The starting design was a 117-residue nanobody that took up no well-defined position on its target, the putative D-alanine-poly(phosphoribitol) ligase subunit 2 from Nitrospirota. All structures and effects described here were computed rather than measured, with each effect judged by comparing predicted interfaces.

Target sequence, possibly one domain of this modular protein: MRTAQETALAKHITEWVKRGRSTNGVDVPDFSEDTDLIAAGILDSRGFIEMMLEVEQQTGNRIDLNDIDPSEFTTIKGLCRCAMSQASPC

Starting nanobody: QVQLQESGGGLVQAGGSLRLSCAASGSISDLNTIGWYRQAPGKQRELVAVIDDGGPYYADSVKGRFTISRDNAKNTVYLQMDSLRPEDTAVYYCNAIIQTRTLHFYWGQGTQVTVSS

Predicted structure:
């Protein structure tokens, strides 16, 4: 079940992504924390790394995704859950 | 599965230079994004420099001092670090991403860079 901290983080990151895309003058498809940002073409690999680093800054946690199924973290919701987990794996 | 091995870290005086290397077990020409991140003691990991098909991108704190490059024949990415400052002291990590239908992340174990005044 989601914590208030996880929900607030996901909201912050959603707004952060939308702000970055709007600054580039690109028409951004409507998306939510459940949208697969890679599959929908909203972020590329570099954009995803930048998002992950923002999540690390907000949480103070290192995110290690080496052994995690990528489909579990290419949504904002999934990435934020991974960042808040003490067990590391999502 | 890609494995990354960093080398080239060490102790250097301020104003000096180091070159970091990241050797990959697979072909780096198949990687969408590869680059360098660093984590200083008590601080969050931050982007230093990355390179993809569009060329290099640098953090503002290192622009003009650091240069990222890759050598596909040697399966290696380099970070040339010039005009080093004590605030560049950190563990430097290599990271690679392969984008297929989703993303695959690979991190190295890190190499220590220490810049003394």
């Amino acid at each position: 079940m989601r914590t208030a901290q996880e929900t607030a983080l996901a909201k912050h990151i959603t707004e952060w992504v939308k702000r970055g895309r709007s600054t580039n003058g690109v028409d951004v498809p409507d998306f939510s924390e459940d949208t697969d940002l890679i599959a929908a073409g909203i972020l590329d690999s570099r954009g995803f790394i930048e998002m992950m680093l923002e999540v690390e800054q907000q949480t103070g946690n290192r995110i290690d995704l080496n052994d995690i199924d990528p489909s579990e973290f290419t949504t904002i919701k999934g990435l934020c859950r991974c960042a808040m987990s003490q067990a590391s794996p999502c | 599965q890609v494995q990354l091995q960093e080398s080239g870290g060490g102790l250097v005086q301020a104003g000096g230079s180091l070159r970091l290397s990241c050797a990959a077990s697979g072909s780096i020409s198949d990687l969408n994004t590869i680059g360098w991140y660093r984590q200083a003691p008590g601080k969050q990991r931050e982007l230093v420099a990355v390179i993809d098909d569009g060329g290099p991108y640098y953090a503002d704190s290192v622009k003009g001092r650091f240069t990222i490059s890759r050598d596909n024949a040697k399966n290696t990415v380099y970070l040339q670090m010039d005009s080093l400052r004590p605030e560049d002291t950190a563990v430097y990590y290599c990271n690679a991403i392969i984008q297929t239908r989703t993303l695959h992340f690979y991190w190295g174990q890190g190499t220590q860079v220490t810049v003394s005044s």

Residues are numbered sequentially along each chain, not by an antibody convention. All mutations were made in the nanobody, and each variant was built from and compared with the running best.

## Round 1: Thr33

For serine in place of Thr33, predicted binding was flat. This CDR1 mutation removed a methyl group and kept the hydroxyl. Neither version had a reliable pose from which to read contacts, and the starting design remained the running best.

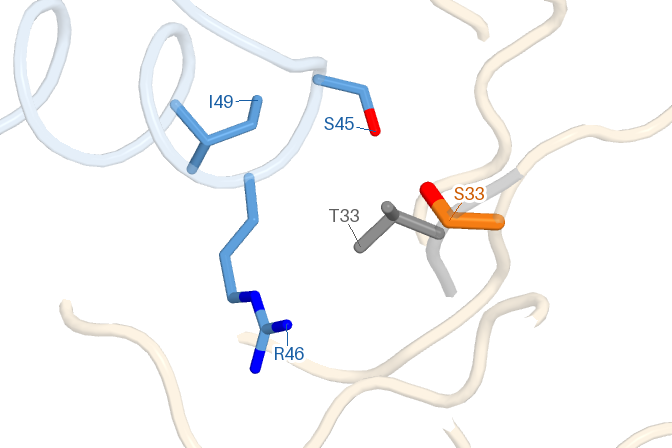
Serine (orange, the new side chain) in place of Thr33 (gray, the old), with target Ser45, Arg46 and Ile49 in blue. Dashes in these pictures mark polar contacts in a single prediction; the description keeps to bonds found in a majority of the models.

## Round 2: Tyr106

Proline in place of Tyr106 tended to worsen predicted binding. Proline removes an aromatic ring and restricts the backbone, either of which might have disturbed CDR3, but there was no settled pose to show the cause. Tyrosine was kept.

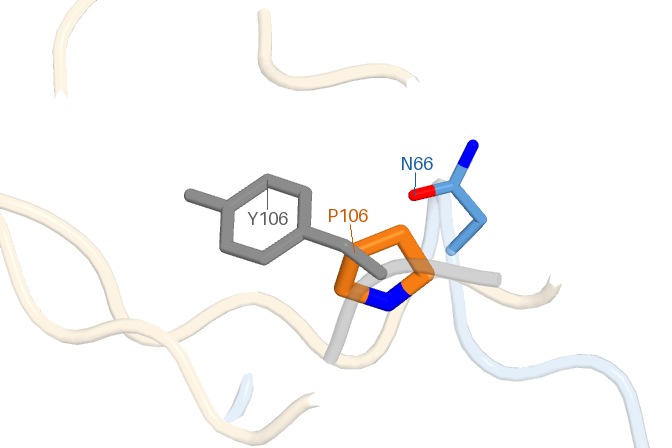
Proline in place of Tyr106, with target Asn66.

## Round 3: Gln99 and His104

Serine in place of Gln99, with tryptophan in place of His104, appeared inconsequential for predicted binding. Shortening one CDR3 side chain and enlarging another left the nanobody's placement unresolved, and neither mutation was retained.

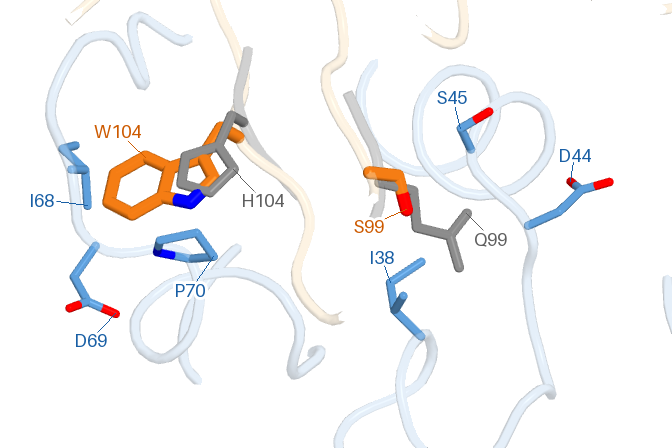
Serine in place of Gln99 and tryptophan in place of His104, with target residues including Ile38, Asp44 and Pro70.

## Round 4: Thr33 and Gly54

The variant with leucine in place of Thr33 and arginine in place of Gly54 was predicted to bind better, and became the running best. A defined pose emerged, with Leu33 against target Ile49, a natural pairing of two aliphatic side chains. Arg54, in CDR2, lay against target Arg46. Arginines can stack despite their shared positive charge, which may have made this approach tolerable. The gain could not be assigned to either mutation alone.

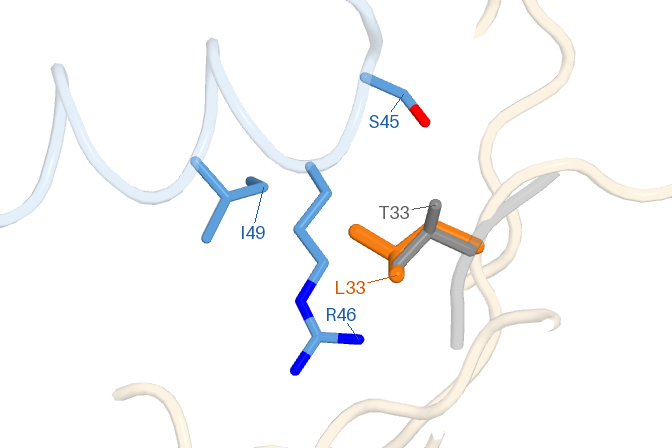
Leucine in place of Thr33, with target Ser45, Arg46 and Ile49.

## Round 5: Asp52

With glutamine in place of Asp52, binding was expected to be compromised. Asp52 had rested against target Arg46 and formed a salt bridge with it, whereas the neutral glutamine only grazed it. The nanobody shifted: its Tyr37 met target Ile49 and Leu53, and its Arg45 paired with target Glu56, while Leu33 left target Ile49 and Glu46 lost a salt bridge to target Arg62. The aspartate, which probably helped anchor CDR2, was kept.

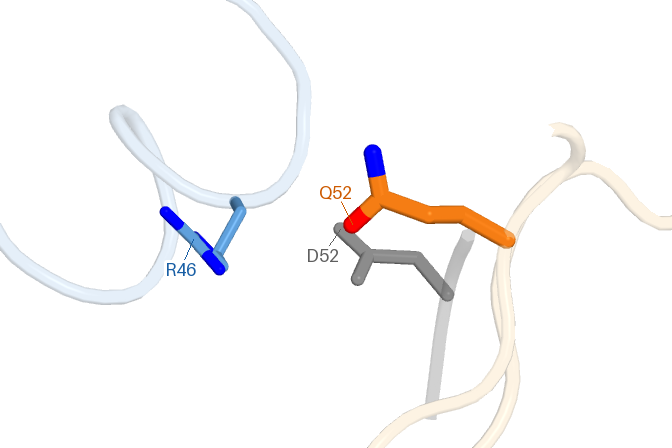
Glutamine in place of Asp52, with target Arg46.

## Round 6: Arg54 and Leu103

For tyrosine in place of both Arg54 and Leu103, predicted binding was sharply down. Arg54 had contacted target Arg46, and Leu103 had nestled among target Ile38, Ser45 and Phe48, but the variant could not be placed reliably. A larger ring with a polar tip may have fitted poorly where leucine had sat, although the loss of arginine could also have contributed. Both mutations were dropped.

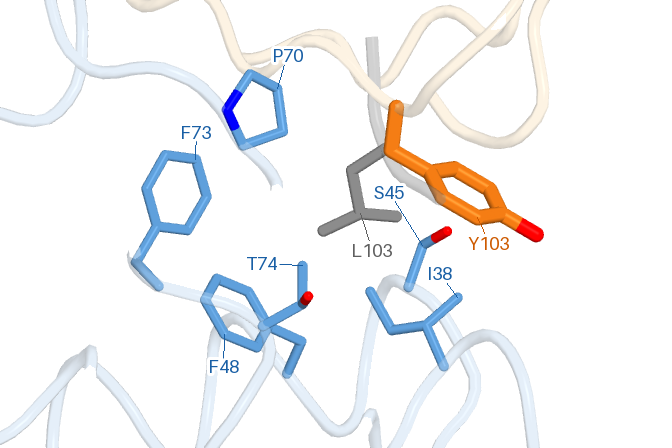
Tyrosine in place of Leu103, with target residues including Ile38, Ser45 and Phe48.

## Round 7: Leu103

Valine in place of Leu103 tended to worsen modelled binding. The defined pose disappeared, and this time a single mutation was responsible. Valine is hydrophobic too, but it is shorter and branches next to the backbone, so it probably could not reach target Ile38, Ser45 and Phe48 in the same way. Leucine stayed.

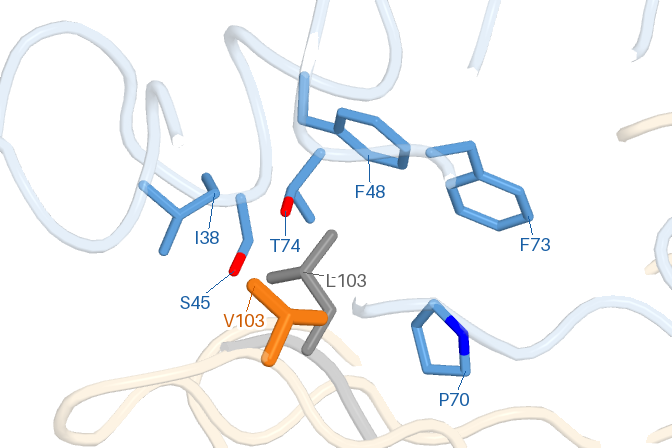
Valine in place of Leu103, with target residues including Ile38, Ser45 and Phe48.

## Round 8: Asp52 and Gly55

Glutamate in place of Asp52, with aspartate in place of Gly55, appeared detrimental to predicted binding. The original residues had held target Arg46 through a salt bridge and a backbone hydrogen bond, respectively. Glu52 instead lay near the like charge of target Asp44, Asp55 found no lasting partner, and the pose shifted much as in round 5. Negative charge alone seemed insufficient beside Arg46, perhaps because the target had an acid close by. The pair was discarded.

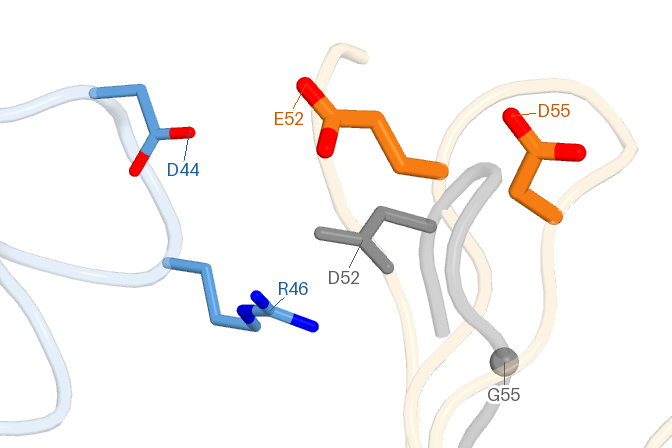
Glutamate in place of Asp52 and aspartate in place of Gly55, with target Asp44 and Arg46.

## Round 9: Thr102

With isoleucine in place of Thr102, binding was expected to be essentially untouched. Both residues only brushed target Ile38, so the added hydrophobic surface apparently found little to bury itself against. The running best was unchanged.

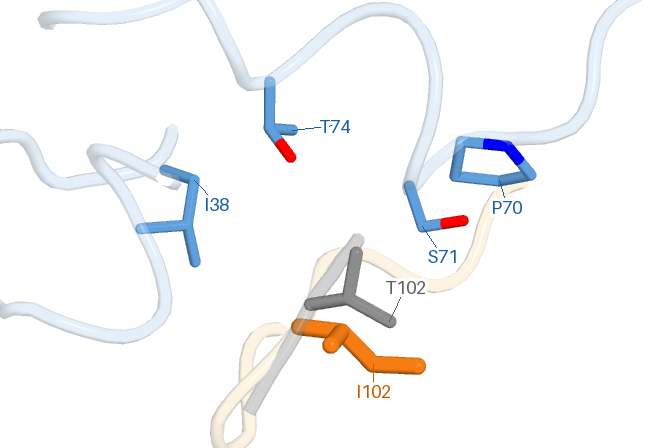
Isoleucine in place of Thr102, with target Ile38, Pro70, Ser71 and Thr74.

## Round 10: Arg54 and Leu103

The variant with threonine in place of Arg54 and tyrosine in place of Leu103 was predicted to bind worse, and was set aside. The contacts with target Arg46 and the patch around target Phe48 gave way to an uncertain placement. Tyr103 was a plausible cause shared with round 6, but both variants also lacked Arg54.

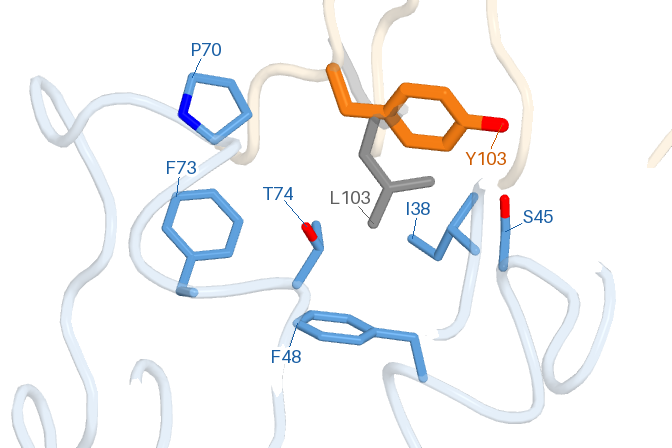
Tyrosine in place of Leu103, with target residues including Ile38, Phe48 and Phe73.

## Round 11: Gln99

For methionine in place of Gln99, predicted binding was flat. Methionine preserved the packing against target Ile38 and Asp44 but gave up glutamine's hydrogen bond to the backbone of target Ser45. Other changes may have compensated: nanobody Tyr37 took over from Leu33 against target Ile49, and Leu103 reached target Phe73. The mutation was not carried forward.

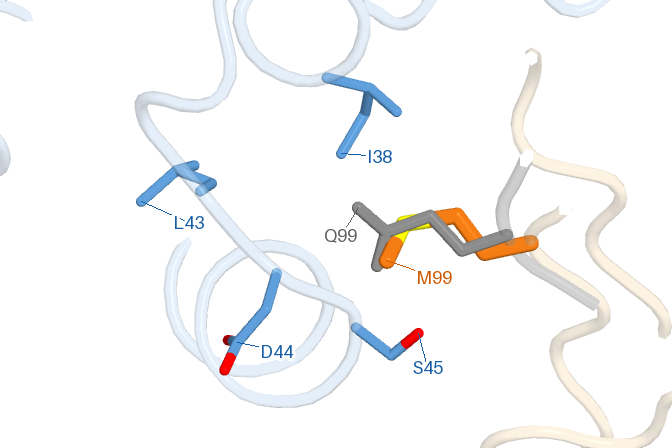
Methionine in place of Gln99, with target Ile38, Leu43, Asp44 and Ser45.

## Round 12: Asn32 and Leu103

Leucine in place of Asn32, with tyrosine in place of Leu103, tended to worsen predicted binding. No dependable pose remained, and neither mutation was kept. Asn32 had only skimmed target Ser45, so the loss of the well-packed Leu103 was the likelier cause. Tyr103 had now fared poorly with three different companions, though it had not been tested alone.

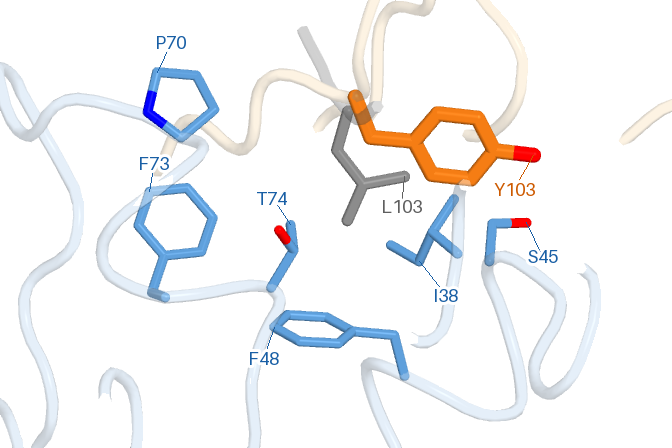
Tyrosine in place of Leu103, with target residues including Ser45, Phe48 and Thr74.

## Round 13: Gln99

Lysine in place of Gln99 appeared inconsequential for computed binding, and was not retained. Lysine still lay against target Ile38 but lost the contacts with target Asp44 and Ser45. The nanobody shifted, bringing its Tyr37 onto target Ile49 and Leu53. Together with the methionine result, this suggested that glutamine's hydrogen bond was dispensable when the interface could rearrange.

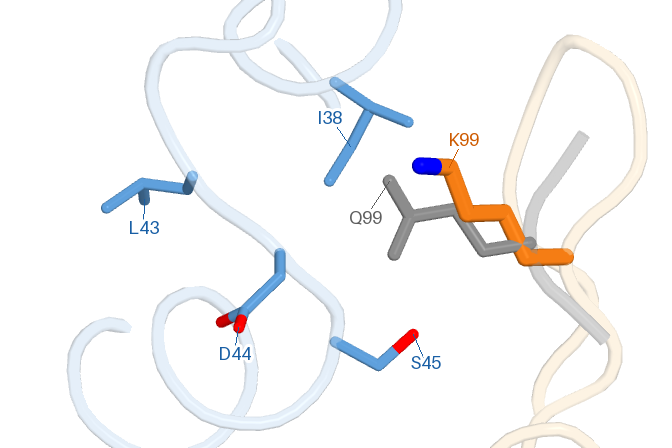
Lysine in place of Gln99, with target Ile38, Leu43, Asp44 and Ser45.

## Round 14: Arg54 and Phe105

The variant with aspartate in place of Arg54 and tryptophan in place of Phe105 was predicted to bind worse. It had no clear pose and was dropped. Phe105 had fitted against target Leu65, Pro70 and Phe73, where tryptophan may have been too bulky. Aspartate might seem a better partner for target Arg46, but any such benefit did not show in this pair.

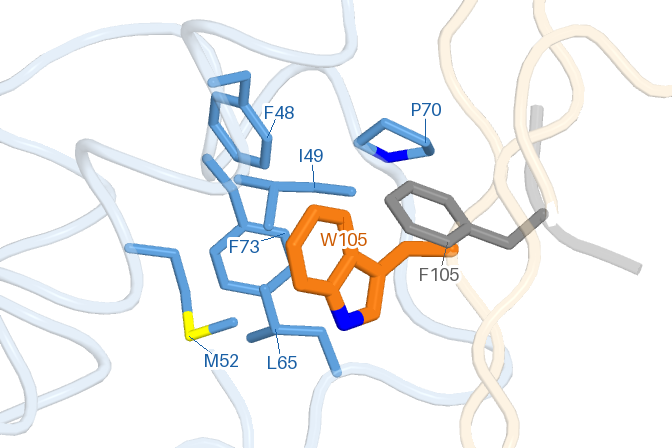
Tryptophan in place of Phe105, with target residues including Leu65, Pro70 and Phe73.

## Round 15: Leu33 and Phe105

With arginine in place of Leu33 and leucine in place of Phe105, binding was expected to be severely compromised. One mutation put a charge where leucine had met target Ile49, and the other removed the ring lying against target Leu65, Pro70 and Phe73. Disturbing two hydrophobic contacts at once may explain why the nanobody no longer settled on the target. Neither mutation was adopted.

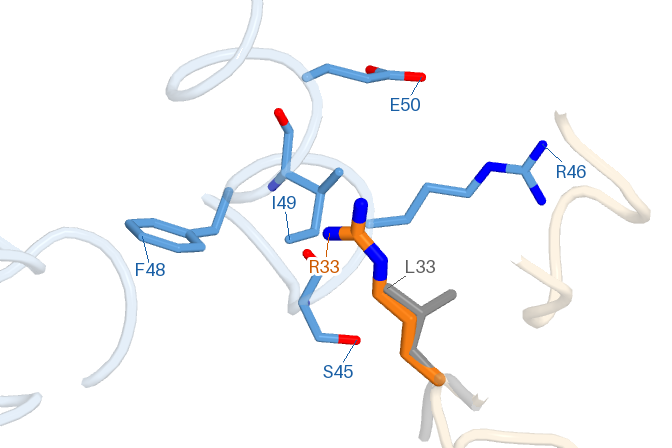
Arginine in place of Leu33, laid onto the earlier design's pose, with target residues including Arg46, Ile49 and Glu50.

## Round 16: Arg101

For aspartate in place of Arg101, predicted binding was up, giving a new running best. Arginine had made only glancing contact with target Ile38 and Ala39, whereas the backbone of Asp101 formed a hydrogen bond with that of Ala39. Because this bond joined main-chain atoms, the side chain probably acted indirectly, its smaller size or opposite charge letting CDR3 sit closer.

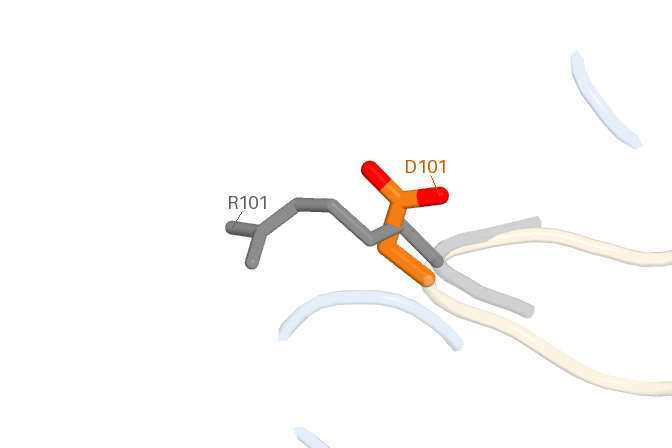
Aspartate in place of Arg101, with no target residue near enough to be drawn.

## Round 17: Tyr57 and Ile97

Serine in place of Tyr57, with glutamate in place of Ile97, worsened predicted binding greatly. Tyr57 had leaned on target Leu53, and Ile97 on target Ser45 and Ile49. A small polar residue and a carboxylate were probably poor matches for this largely hydrophobic helix face, although their effects could not be separated. The variant lacked a credible pose and was discarded.

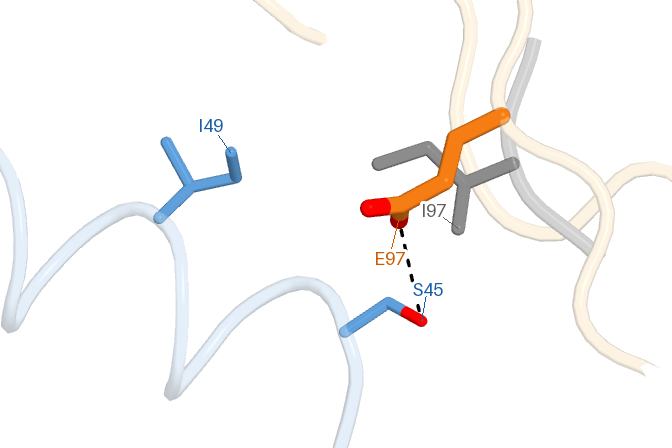
Glutamate in place of Ile97, with target Ser45 and Ile49.

## Round 18: Ile34 and Tyr57

Valine in place of Ile34, with leucine in place of Tyr57, appeared beneficial to predicted binding, and both were kept. Leu57 maintained the contact with target Leu53, which evidently did not require an aromatic ring. Neither residue at position 34 touched the target consistently, so any effect there was presumably indirect. Nanobody Arg45 also gained a backbone hydrogen bond to target Asp64. The contacts did not reveal which mutation mattered more.

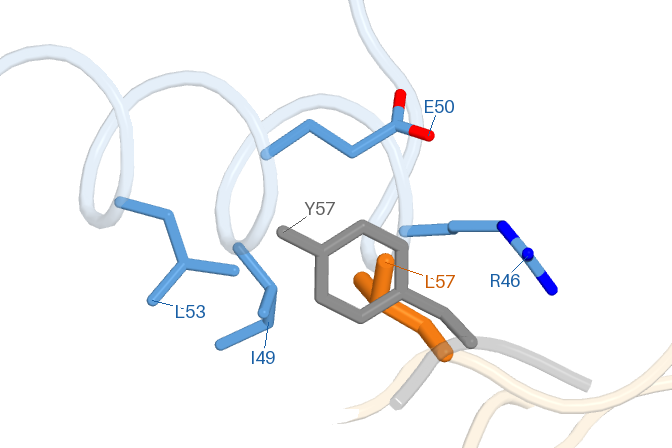
Leucine in place of Tyr57, with target Arg46, Ile49, Glu50 and Leu53.

## The resulting design

The best design overall came from round 18. It carried leucine in place of Thr33, valine in place of Ile34, arginine in place of Gly54, leucine in place of Tyr57 and aspartate in place of Arg101. It was predicted to bind far better than the starting nanobody, with moderate confidence in the modelled interface.

Final nanobody: QVQLQESGGGLVQAGGSLRLSCAASGSISDLNLVGWYRQAPGKQRELVAVIDDRGPLYADSVKGRFTISRDNAKNTVYLQMDSLRPEDTAVYYCNAIIQTDTLHFYWGQGTQVTVSS

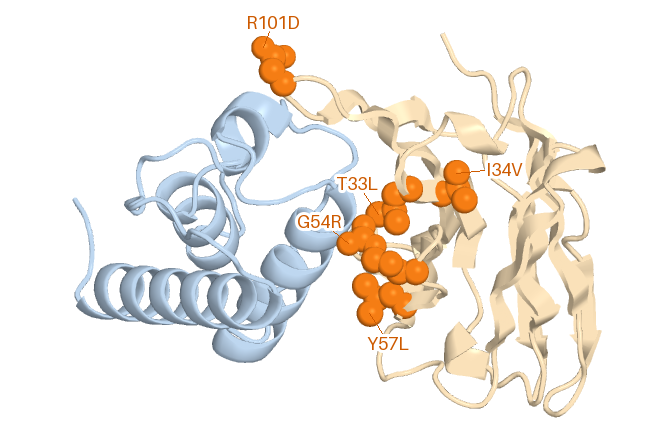
The final complex, with the target in pale blue, the nanobody in pale orange and side chains that differ from the start as orange spheres.

The predictions favored hydrophobic coverage of the target helix bearing Ser45, Phe48, Ile49, Met52 and Leu53, supplied by nanobody Leu33, Leu47, Leu57, Ile97 and Leu103, with Phe105 on nearby target Leu65. Shape seemed to matter most clearly at position 103, where even valine was a poorer substitute. The framework extended the interface, with Tyr37 and Trp107 against target Leu65, Arg45 bonded to target Asp64 and Asn66, and Glu46 paired with target Arg62, although no framework contact was tested by mutation.

Around target Arg46, the predictions favored a short acid at nanobody position 52, supported by backbone hydrogen bonds from Gly55 and Pro56. Nanobody Arg54 also lay against this arginine and, in the final model, formed a salt bridge with target Asp44. In CDR3, aspartate was preferred to arginine at position 101, while positions 99 and 102 tolerated the substitutions tried.

The changes to avoid, on these predictions, were replacing the nanobody's Asp52 or Leu103 and, on the weaker evidence of paired mutations, removing Arg54, resizing Phe105, or placing charged or small polar side chains at positions 33, 57 and 97.